# Reshaping a minibinder against a VOC domain protein

The target, a VOC domain-containing protein from a Chloroflexota bacterium, or one domain of it: MGINVTGINHVIVAVEDLEAGIETFGQTWGLELDHRSEIPEMGINAAYFNVGDAVLELVTPYDDSESNLLRKQLDRRGEGLYMFCVRVDDMAAAIADLRAKGCTVTDPIVTDEVQEAFVSPRNAHGVRMQLLQRLK

The starting minibinder, 67 residues long: MSLAEQVERAYQQFEDEEDDEDLDDLAFQLMLVVFRSGNPDSKAVLEEVARQDGHIRKTFRRYLNFD

Backbone model:
């Protein structure tokens, strides 16, 4: 009927040095590194850790360009939690419910595997919130 | 609705209510959605958004470095 959050899908943490982040979360905290990736078009490197059914994603910029949005975020806010994504079981119902409660929420972006929508941080105490529904 | 159109519409839904930092963060997250979608033409999708005379154009052109 309304929004029904069924779990945490993933959390993104911004770090200055990806190798240091991997050492911290993989070795010091003992989390399982699943894989790494690069997205050159966005100028970021990433590492992914499984945490139960959720994923901890570390992201780092690989250049110092002022046009790099992640570099800009790190320069302004430092390392730390970047965003928080929860899963919902019915995206249309979740969006409608949040909007009725006064939240600013995007229409979903629909791909073959998931639907994803974004909630204004003004409606989450400054937290960047994402909603995700698995379609498969 | 194409993926590029969905991205532009999502951005527009924040534009009038959010400050520039929050809009930059939304643009970053929308780019991630496109690249993670598995679409082999992800860069072309974002280039289409950047070419449109839309609200997100300036941010995408800066970030993607189309020079």
């Amino acid at each position: 009927m309304g929004i029904n959050v069924t779990g945490i899908n993933h959390v993104i943490v911004a770090v200055e040095d990806l190798e240091a982040g991997i050492e911290t979360f993989g070795q010091t905290w003992g989390l399982e590194l699943d894989h790494r990736s690069e997205i050159p078009e966005m100028g970021i490197n990433a590492a992914y850790f499984n945490v139960g059914d959720a994923v901890l994603e570390l992201v780092t910029p690989y250049d110092d360009s002022e046009s790099n949005l992640l570099r800009k975020q790190l320069d302004r806010r430092g390392e730390g939690l970047y965003m928080f994504c929860v899963r919902v079981d019915d995206m249309a119902a979740a969006i409608a419910d949040l909007r009725a409660k006064g939240c600013t929420v995007t229409d979903p972006i629909v791909t073959d595997e998931v639907q994803e929508a974004f909630v204004s941080p003004r409606n989450a105490h400054g937290v960047r919130m994402q909603l995700l529904q698995r379609l498969k | 609705m194409s993926l590029a159109e969905q991205v532009e519409r999502a951005y527009q839904q924040f534009e009038d209510e959010e400050d520039d930092e929050d809009l930059d963060d939304l643009a970053f997250q929308l780019m991630l959605v496109v690249f993670r979608s598995g679409n082999p033409d992800s860069k072309a999708v974002l280039e289409e958004v950047a070419r449109q005379d839309g609200h997100i154009r300036k941010t995408f052109r800066r970030y993607l470095n189309f020079d």

The site centers on target strands carrying Y82, M83 and F118, beside a hydrophobic patch of M42, I44, L69 and L70. The target also offers acidic E57, a basic rim of K72, R76, R77 and R128, and a loop running from T104 to T111. Binder helix 1 follows that loop, helix 2 crosses the center, and helix 4 reaches target S67 and L69.

Every structure and effect described here is predicted by computation, not measured. Each mutant is made from the running best, initially the starting design, and compared with it. Mutations are always in the binder, and target residues are labeled as such.

## 1. Positions 47, 54 and 59

On this prediction, E to L at position 47, G to P at position 54 and T to V at position 59 would leave binding about the same. These residues in helices 3 and 4 make no consistent contact with the target before or after, which may explain the indifference. The starting design remains the running best.

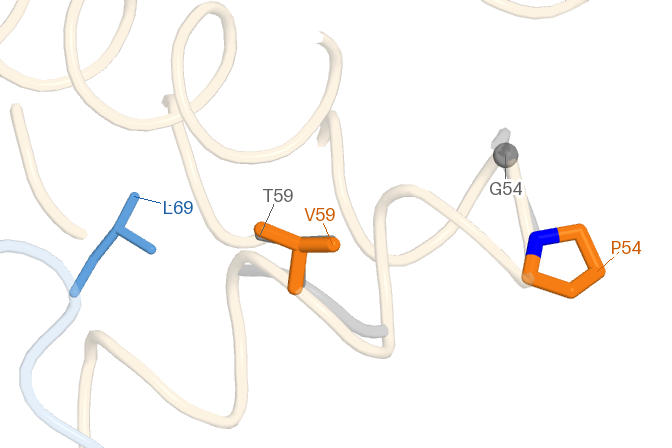
T to V at position 59 and G to P at position 54 with target L69, showing old side chains in gray, new ones in orange and the target in blue. Here and below, any dashes link polar atoms that lie close in one sampled model; only those that persist from model to model count as bonds in the text.

## 2. Positions 30, 32 and 36

Swapped into the running best, L to F at position 30, L to M at position 32 and R to H at position 36 severely impair predicted binding. On helix 2, F30 still meets target I109 and F118, and M32 still meets target M42. The shorter, mostly neutral H36, however, loses the salt bridge to target E57, a plausible source of the damage. The mutant is dropped.

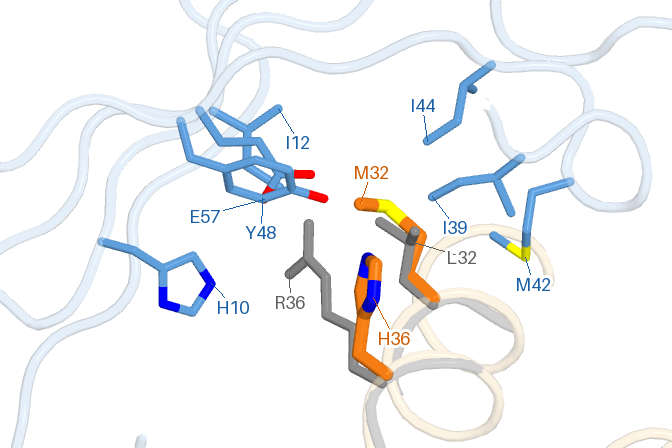
L to M at position 32 and R to H at position 36, with target M42, Y48 and E57.

## 3. Positions 13, 22 and 43

For modeled binding, Q to L at position 13, D to L at position 22 and K to E at position 43 are together detrimental. L13 on helix 1 cannot make glutamine's hydrogen bonds to target D107. L22 keeps its contact with target P121 but removes an acid near the basic rim, while E43 on helix 3 puts a negative charge beside target E41. Any of these could contribute, and none is kept.

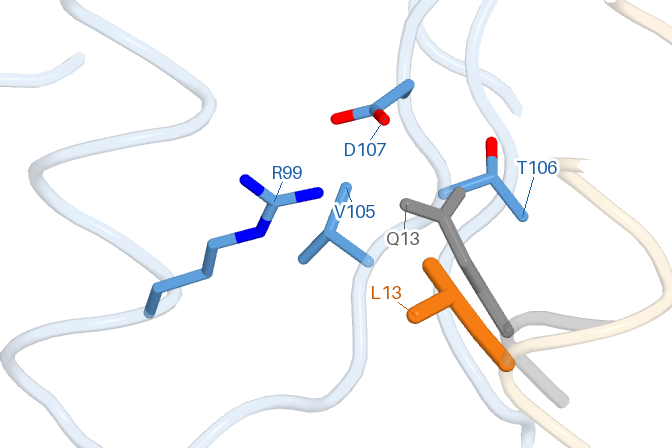
Q to L at position 13, with target T106 and D107.

## 4. Positions 6, 13, 35 and 36

This mutant has Q to Y at position 6, Q to M at position 13, F to Y at position 35 and R to Y at position 36, and its predicted engagement fades sharply. The original residues hydrogen-bond to the target loop, cover target M42 and pair with target E57. The mutant cannot be placed reliably, so no new contacts are available to explain the result. It is discarded.

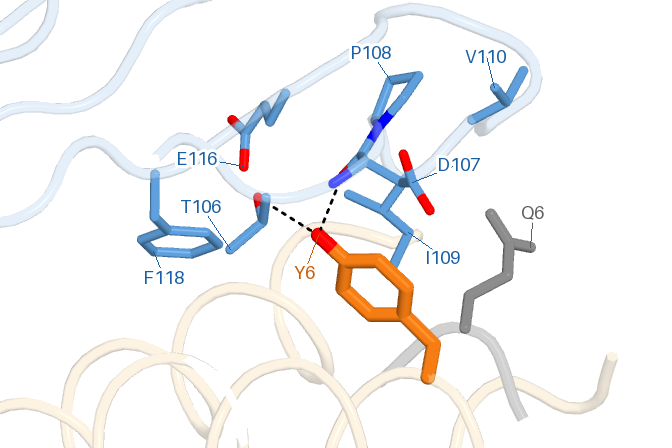
Q to Y at position 6, with target P108, I109 and V110.

## 5. Positions 18, 52 and 59

With E to L at position 18, Q to A at position 52 and T to V at position 59 in place, predicted binding rises. Residue 18, in the loop after helix 1, trades a hydrogen bond to target S120 for nonpolar contact with target P121, while E17 takes over the bond. That exchange may help, although it is not tested apart from A52 and V59, neither of which holds a target contact here. All three carry forward.

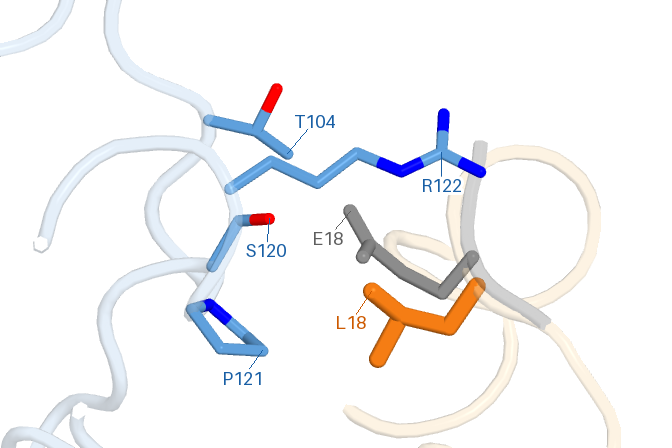
E to L at position 18, with target S120 and P121.

## 6. Positions 29, 32 and 56

Q to A at position 29, L to R at position 32 and I to L at position 56 are expected to improve binding. Arginine seems suited to the boundary between nonpolar and acidic surface: R32 still lies against target M42 and adds a salt bridge to target E57. A29 keeps contact with target F118, and its backbone hydrogen-bonds to target Y82. L56 stays off the interface. This becomes the running best.

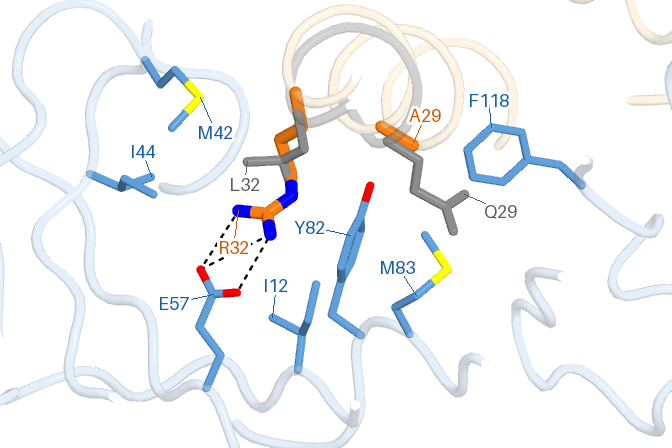
L to R at position 32 and Q to A at position 29, with target M42, E57, Y82 and F118.

## 7. Positions 28, 35 and 47

On this prediction, F to V at position 28, F to L at position 35 and E to I at position 47 would make binding much weaker. The F28 ring spans target I44, L69, L70 and Y82, of which valine reaches only L69. L35 keeps target M42 but loses target E41, and I47 has no lasting contact. Poorer coverage of the hydrophobic patch is the likely cost, and the mutant is set aside.

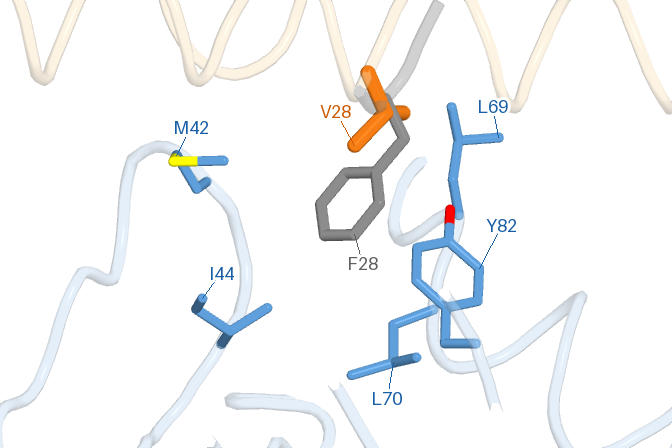
F to V at position 28, with target I44, L69, L70 and Y82.

## 8. Positions 8, 11, 25 and 64

Swapped into the running best, E to L at position 8, Y to F at position 11, D to A at position 25 and L to I at position 64 boost predicted binding. Only residue 25 consistently touches the target. It gives up salt bridges to the basic rim and nestles against target Y82 and R128, while E21 gains a bridge to target R77. A small nonpolar group may fit better here, though the other mutations could help by supporting the fold. All four are kept.

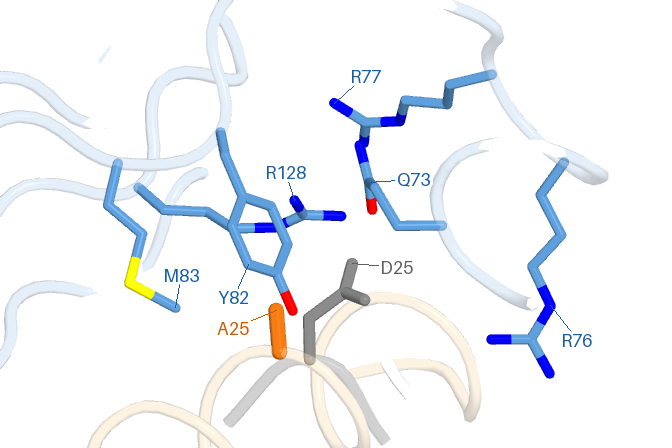
D to A at position 25, with target R76, R77, Y82 and R128.

## 9. Positions 17, 21 and 62

For computed binding, E to V at position 17, E to D at position 21 and R to D at position 62 are detrimental. V17 loses the hydrogen bond to target S120. D62 on helix 4 hydrogen-bonds to target S67 but forfeits the salt bridge to target D63. The shorter D21 still finds arginines, exchanging target R128 for target R76 as a bridging partner. The lost polar pairings may explain the decline, and the running best stands.

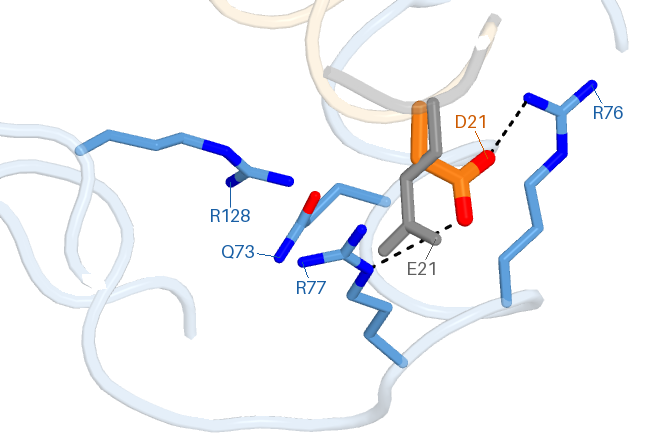
E to D at position 21, with target R76, R77 and R128.

## 10. Positions 25, 29 and 32

With A to D at position 25, A to Q at position 29 and R to L at position 32, the mutant's modeled engagement fades greatly. These reversions on helix 2 remove the alanines' contacts with target Y82 and M83 and the bridge from R32 to target E57. D25 regains a bridge to target R128, apparently too little compensation. A25, A29 and R32 stay, supported as a group.

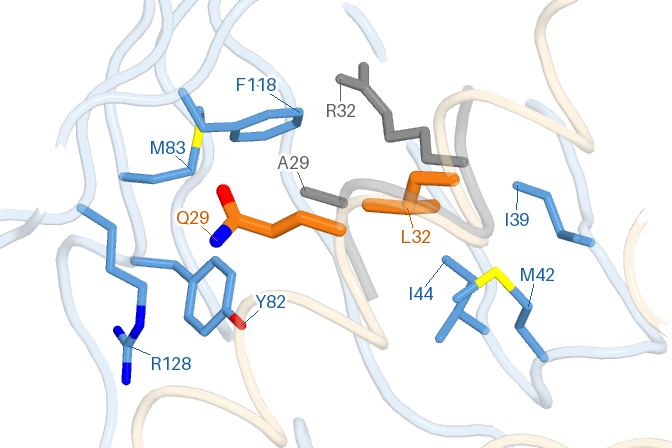
R to L at position 32 and A to Q at position 29, with target M42, M83 and F118.

## 11. Positions 6, 9, 32 and 62

With Q to W at position 6, R to Y at position 9, R to T at position 32 and R to H at position 62 in place, predicted binding falls steeply. Replacing the arginines removes salt bridges to target D107, E57 and D63, and T32 only grazes target M42. W6 spreads along the target loop and H62 hydrogen-bonds to target D63, but these seem poor substitutes for paired charges. Nothing carries forward.

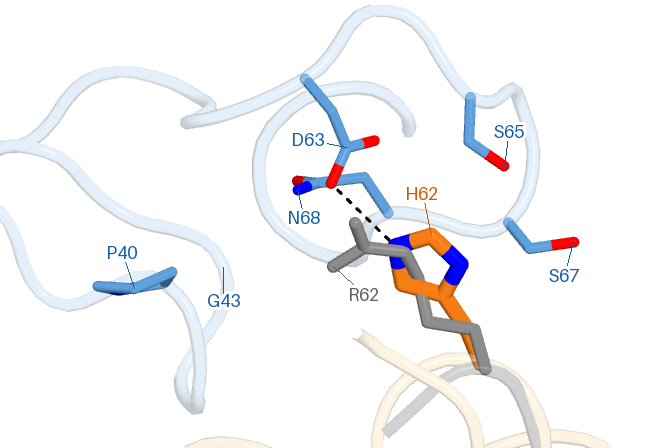
R to H at position 62, with target D63, S67 and N68.

## 12. Positions 6, 14 and 67

Q to M at position 6, F to L at position 14 and D to N at position 67 are predicted to improve binding. M6 gives up a hydrogen bond and lies against nonpolar target I109 and V110. L14 keeps most of phenylalanine's neighbors, including target F118 and V119, and terminal N67 makes no stable contact. Elsewhere, E17 gains a hydrogen bond to target T104 and R32 reaches target I12. These small shifts single out no cause. The mutant becomes the running best.

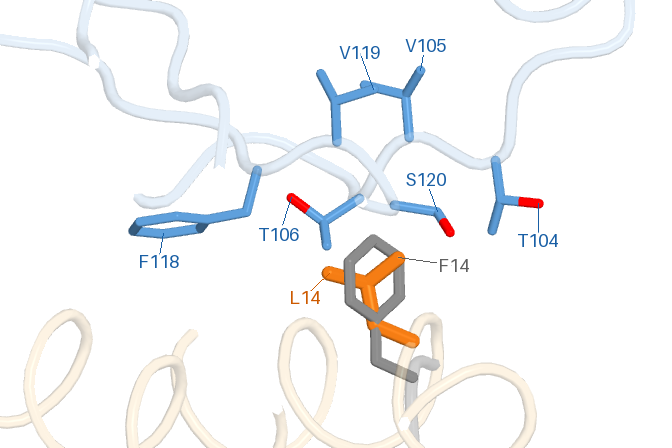
F to L at position 14, with target T104, T106, F118 and V119.

## 13. Positions 10, 20, 21 and 59

On this prediction, A to K at position 10, D to P at position 20, E to Y at position 21 and V to L at position 59 would make binding weaker. K10 touches more of the target loop, but Y21 loses the salt bridge to target R77 and L59 only brushes target L69. Proline might also alter the start of helix 2. The losses appear to outweigh the gain, and the mutant is dropped.

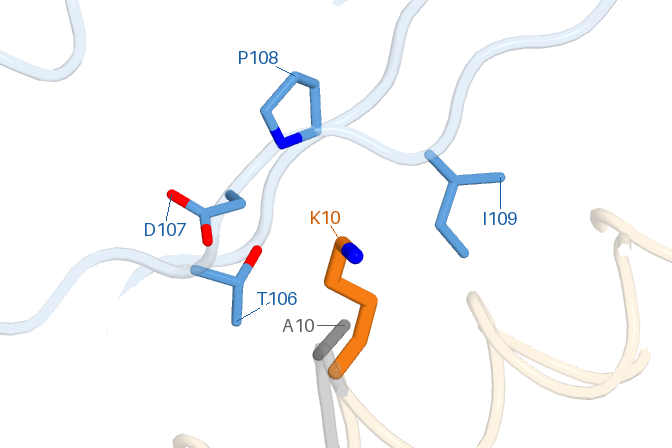
A to K at position 10, with target T106, D107, P108 and I109.

## 14. Positions 13, 14 and 28

Swapped into the running best, Q to N at position 13, L to F at position 14 and F to V at position 28 greatly impair modeled binding. N13 keeps a hydrogen bond to the backbone of target D107 but loses the one to its side chain. V28 scarcely reaches the hydrophobic patch. Both are likelier causes than F14, which simply recovers its earlier contacts. The running best is unchanged.

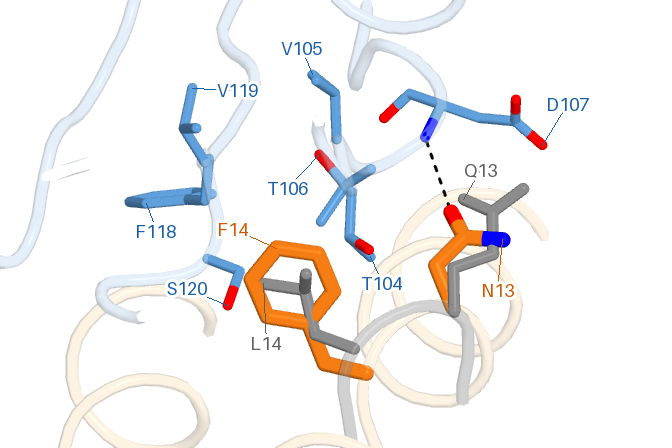
L to F at position 14 and Q to N at position 13, with target T106, D107 and F118.

## 15. Positions 3, 7 and 22

For predicted binding, L to W at position 3, V to G at position 7 and D to E at position 22 are detrimental. W3 rests on target T111, while G7, like valine, hardly meets target I109. E22 touches target P121 and keeps the bridge to target R128, but loses the one to target R77. That loss, or glycine's tendency to loosen a helix, could be responsible. None is kept.

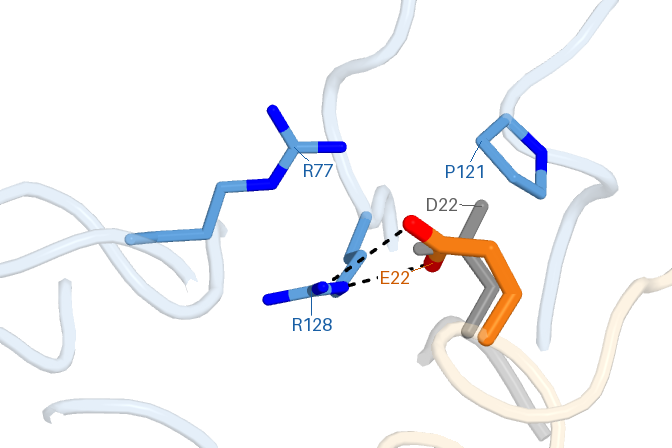
D to E at position 22, with target R77, P121 and R128.

## 16. Positions 6, 17 and 28

With M to Q at position 6, E to D at position 17 and F to V at position 28, the mutant's engagement is expected to fade. Q6 regains its hydrogen bond to the backbone of target V110, and D17 adds a salt bridge to target R122. V28 again holds only target L69, suggesting that polar gains at the edge cannot replace the central ring. The mutant is discarded.

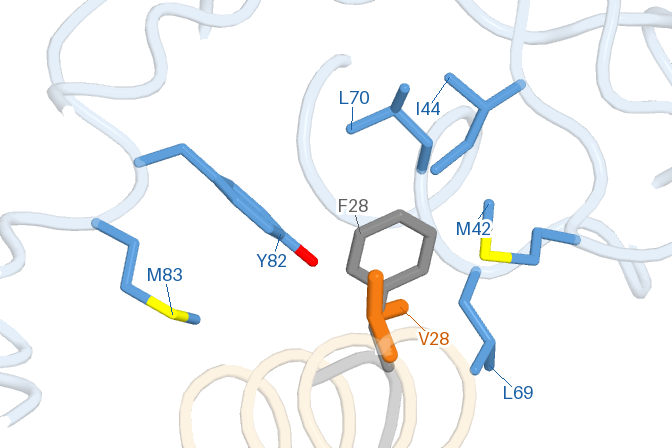
F to V at position 28, with target M42, I44, L69, L70, Y82 and M83.

## 17. Positions 3, 19 and 36

With L to Q at position 3, D to W at position 19 and R to S at position 36 in place, computed binding falls. Residues 3 and 19 are marginal to the interface in either form. Serine is too short to replace R36's hydrogen bond to target Y48 and has no charge for target E57, which offers the clearest explanation. The running best is retained.

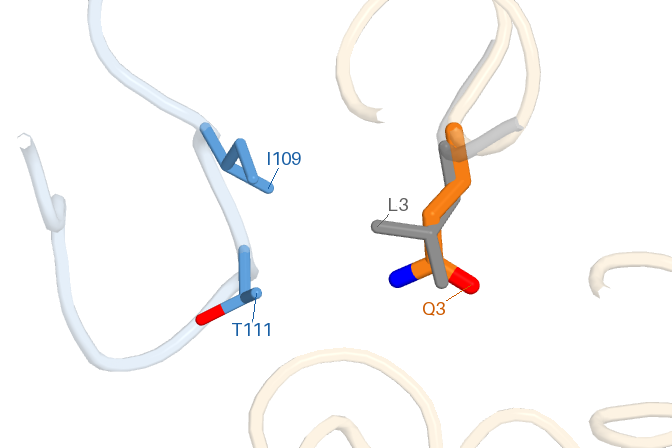
L to Q at position 3, with target I109 and T111.

## 18. Positions 10, 14 and 32

A to Y at position 10, L to K at position 14 and R to Y at position 32 are predicted to impair binding severely. Y10 covers more of the target loop, but charged K14 loses leucine's contacts with target F118 and V119. Y32 fits among nonpolar residues and hydrogen-bonds to target Y48 and E57, yet cannot form a salt bridge. Matching chemistry seems to matter more than adding contacts. The mutant is not kept.

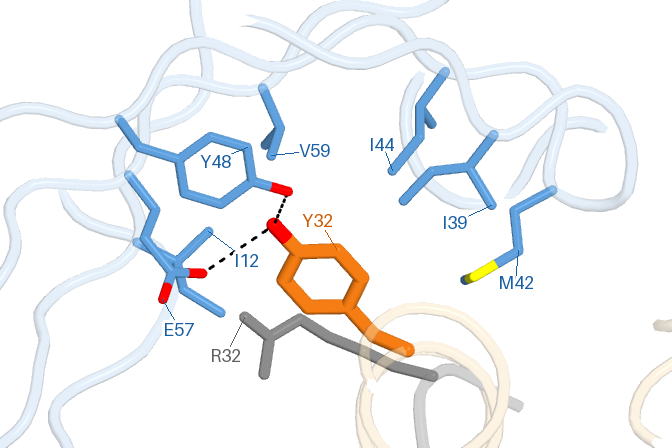
R to Y at position 32, with target I12, M42, Y48 and E57.

## What the target favors

The overall best combines the mutations of mutants 5, 6, 8 and 12. It has a confidently modeled interface and is predicted to bind far better than the starting design.

Its sequence: MSLAEMVLRAFQQLEDELDDEDLDALAFALMRVVFRSGNPDSKAVLEEVARADGHLRKVFRRYINFN

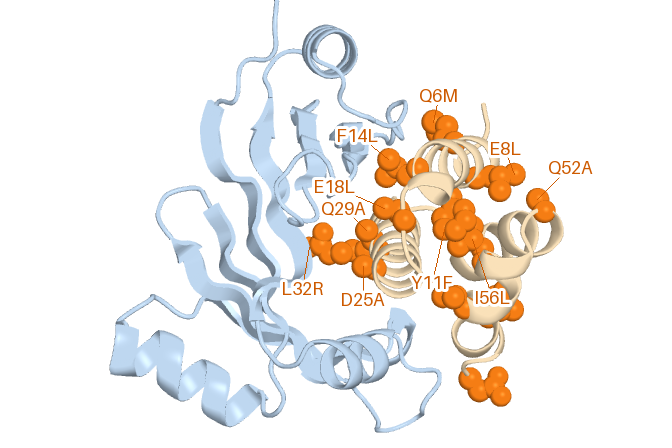
The whole final complex, with the target in pale blue, the binder in pale orange and side chains that differ from the start as orange spheres.

Because the mutations come in groups, preferences at single positions are inferences. On helix 2, the predictions favor a large aromatic, F28, over the hydrophobic patch, with small A25 and A29 against target Y82, M83 and F118, and F35 on target M42. They also favor complementary charges: R32 and R36 toward target E57, and E21, D22 and D24 along the basic rim.

On helix 1 and the following loop, the favored pattern combines nonpolar M6, L14 and L18 with hydrogen bonds from Q13 to target D107 and from E17 to target T104 and S120. R9 pairs with target D107, and R62 on helix 4 with target D63.

The predictions disfavor mutants that shrink F28, replace the interface arginines, put a charge at position 14 or remove hydrogen bonds from Q13 and E17. Extra bulk along the target loop does not rescue predicted binding in any mutant that tries it.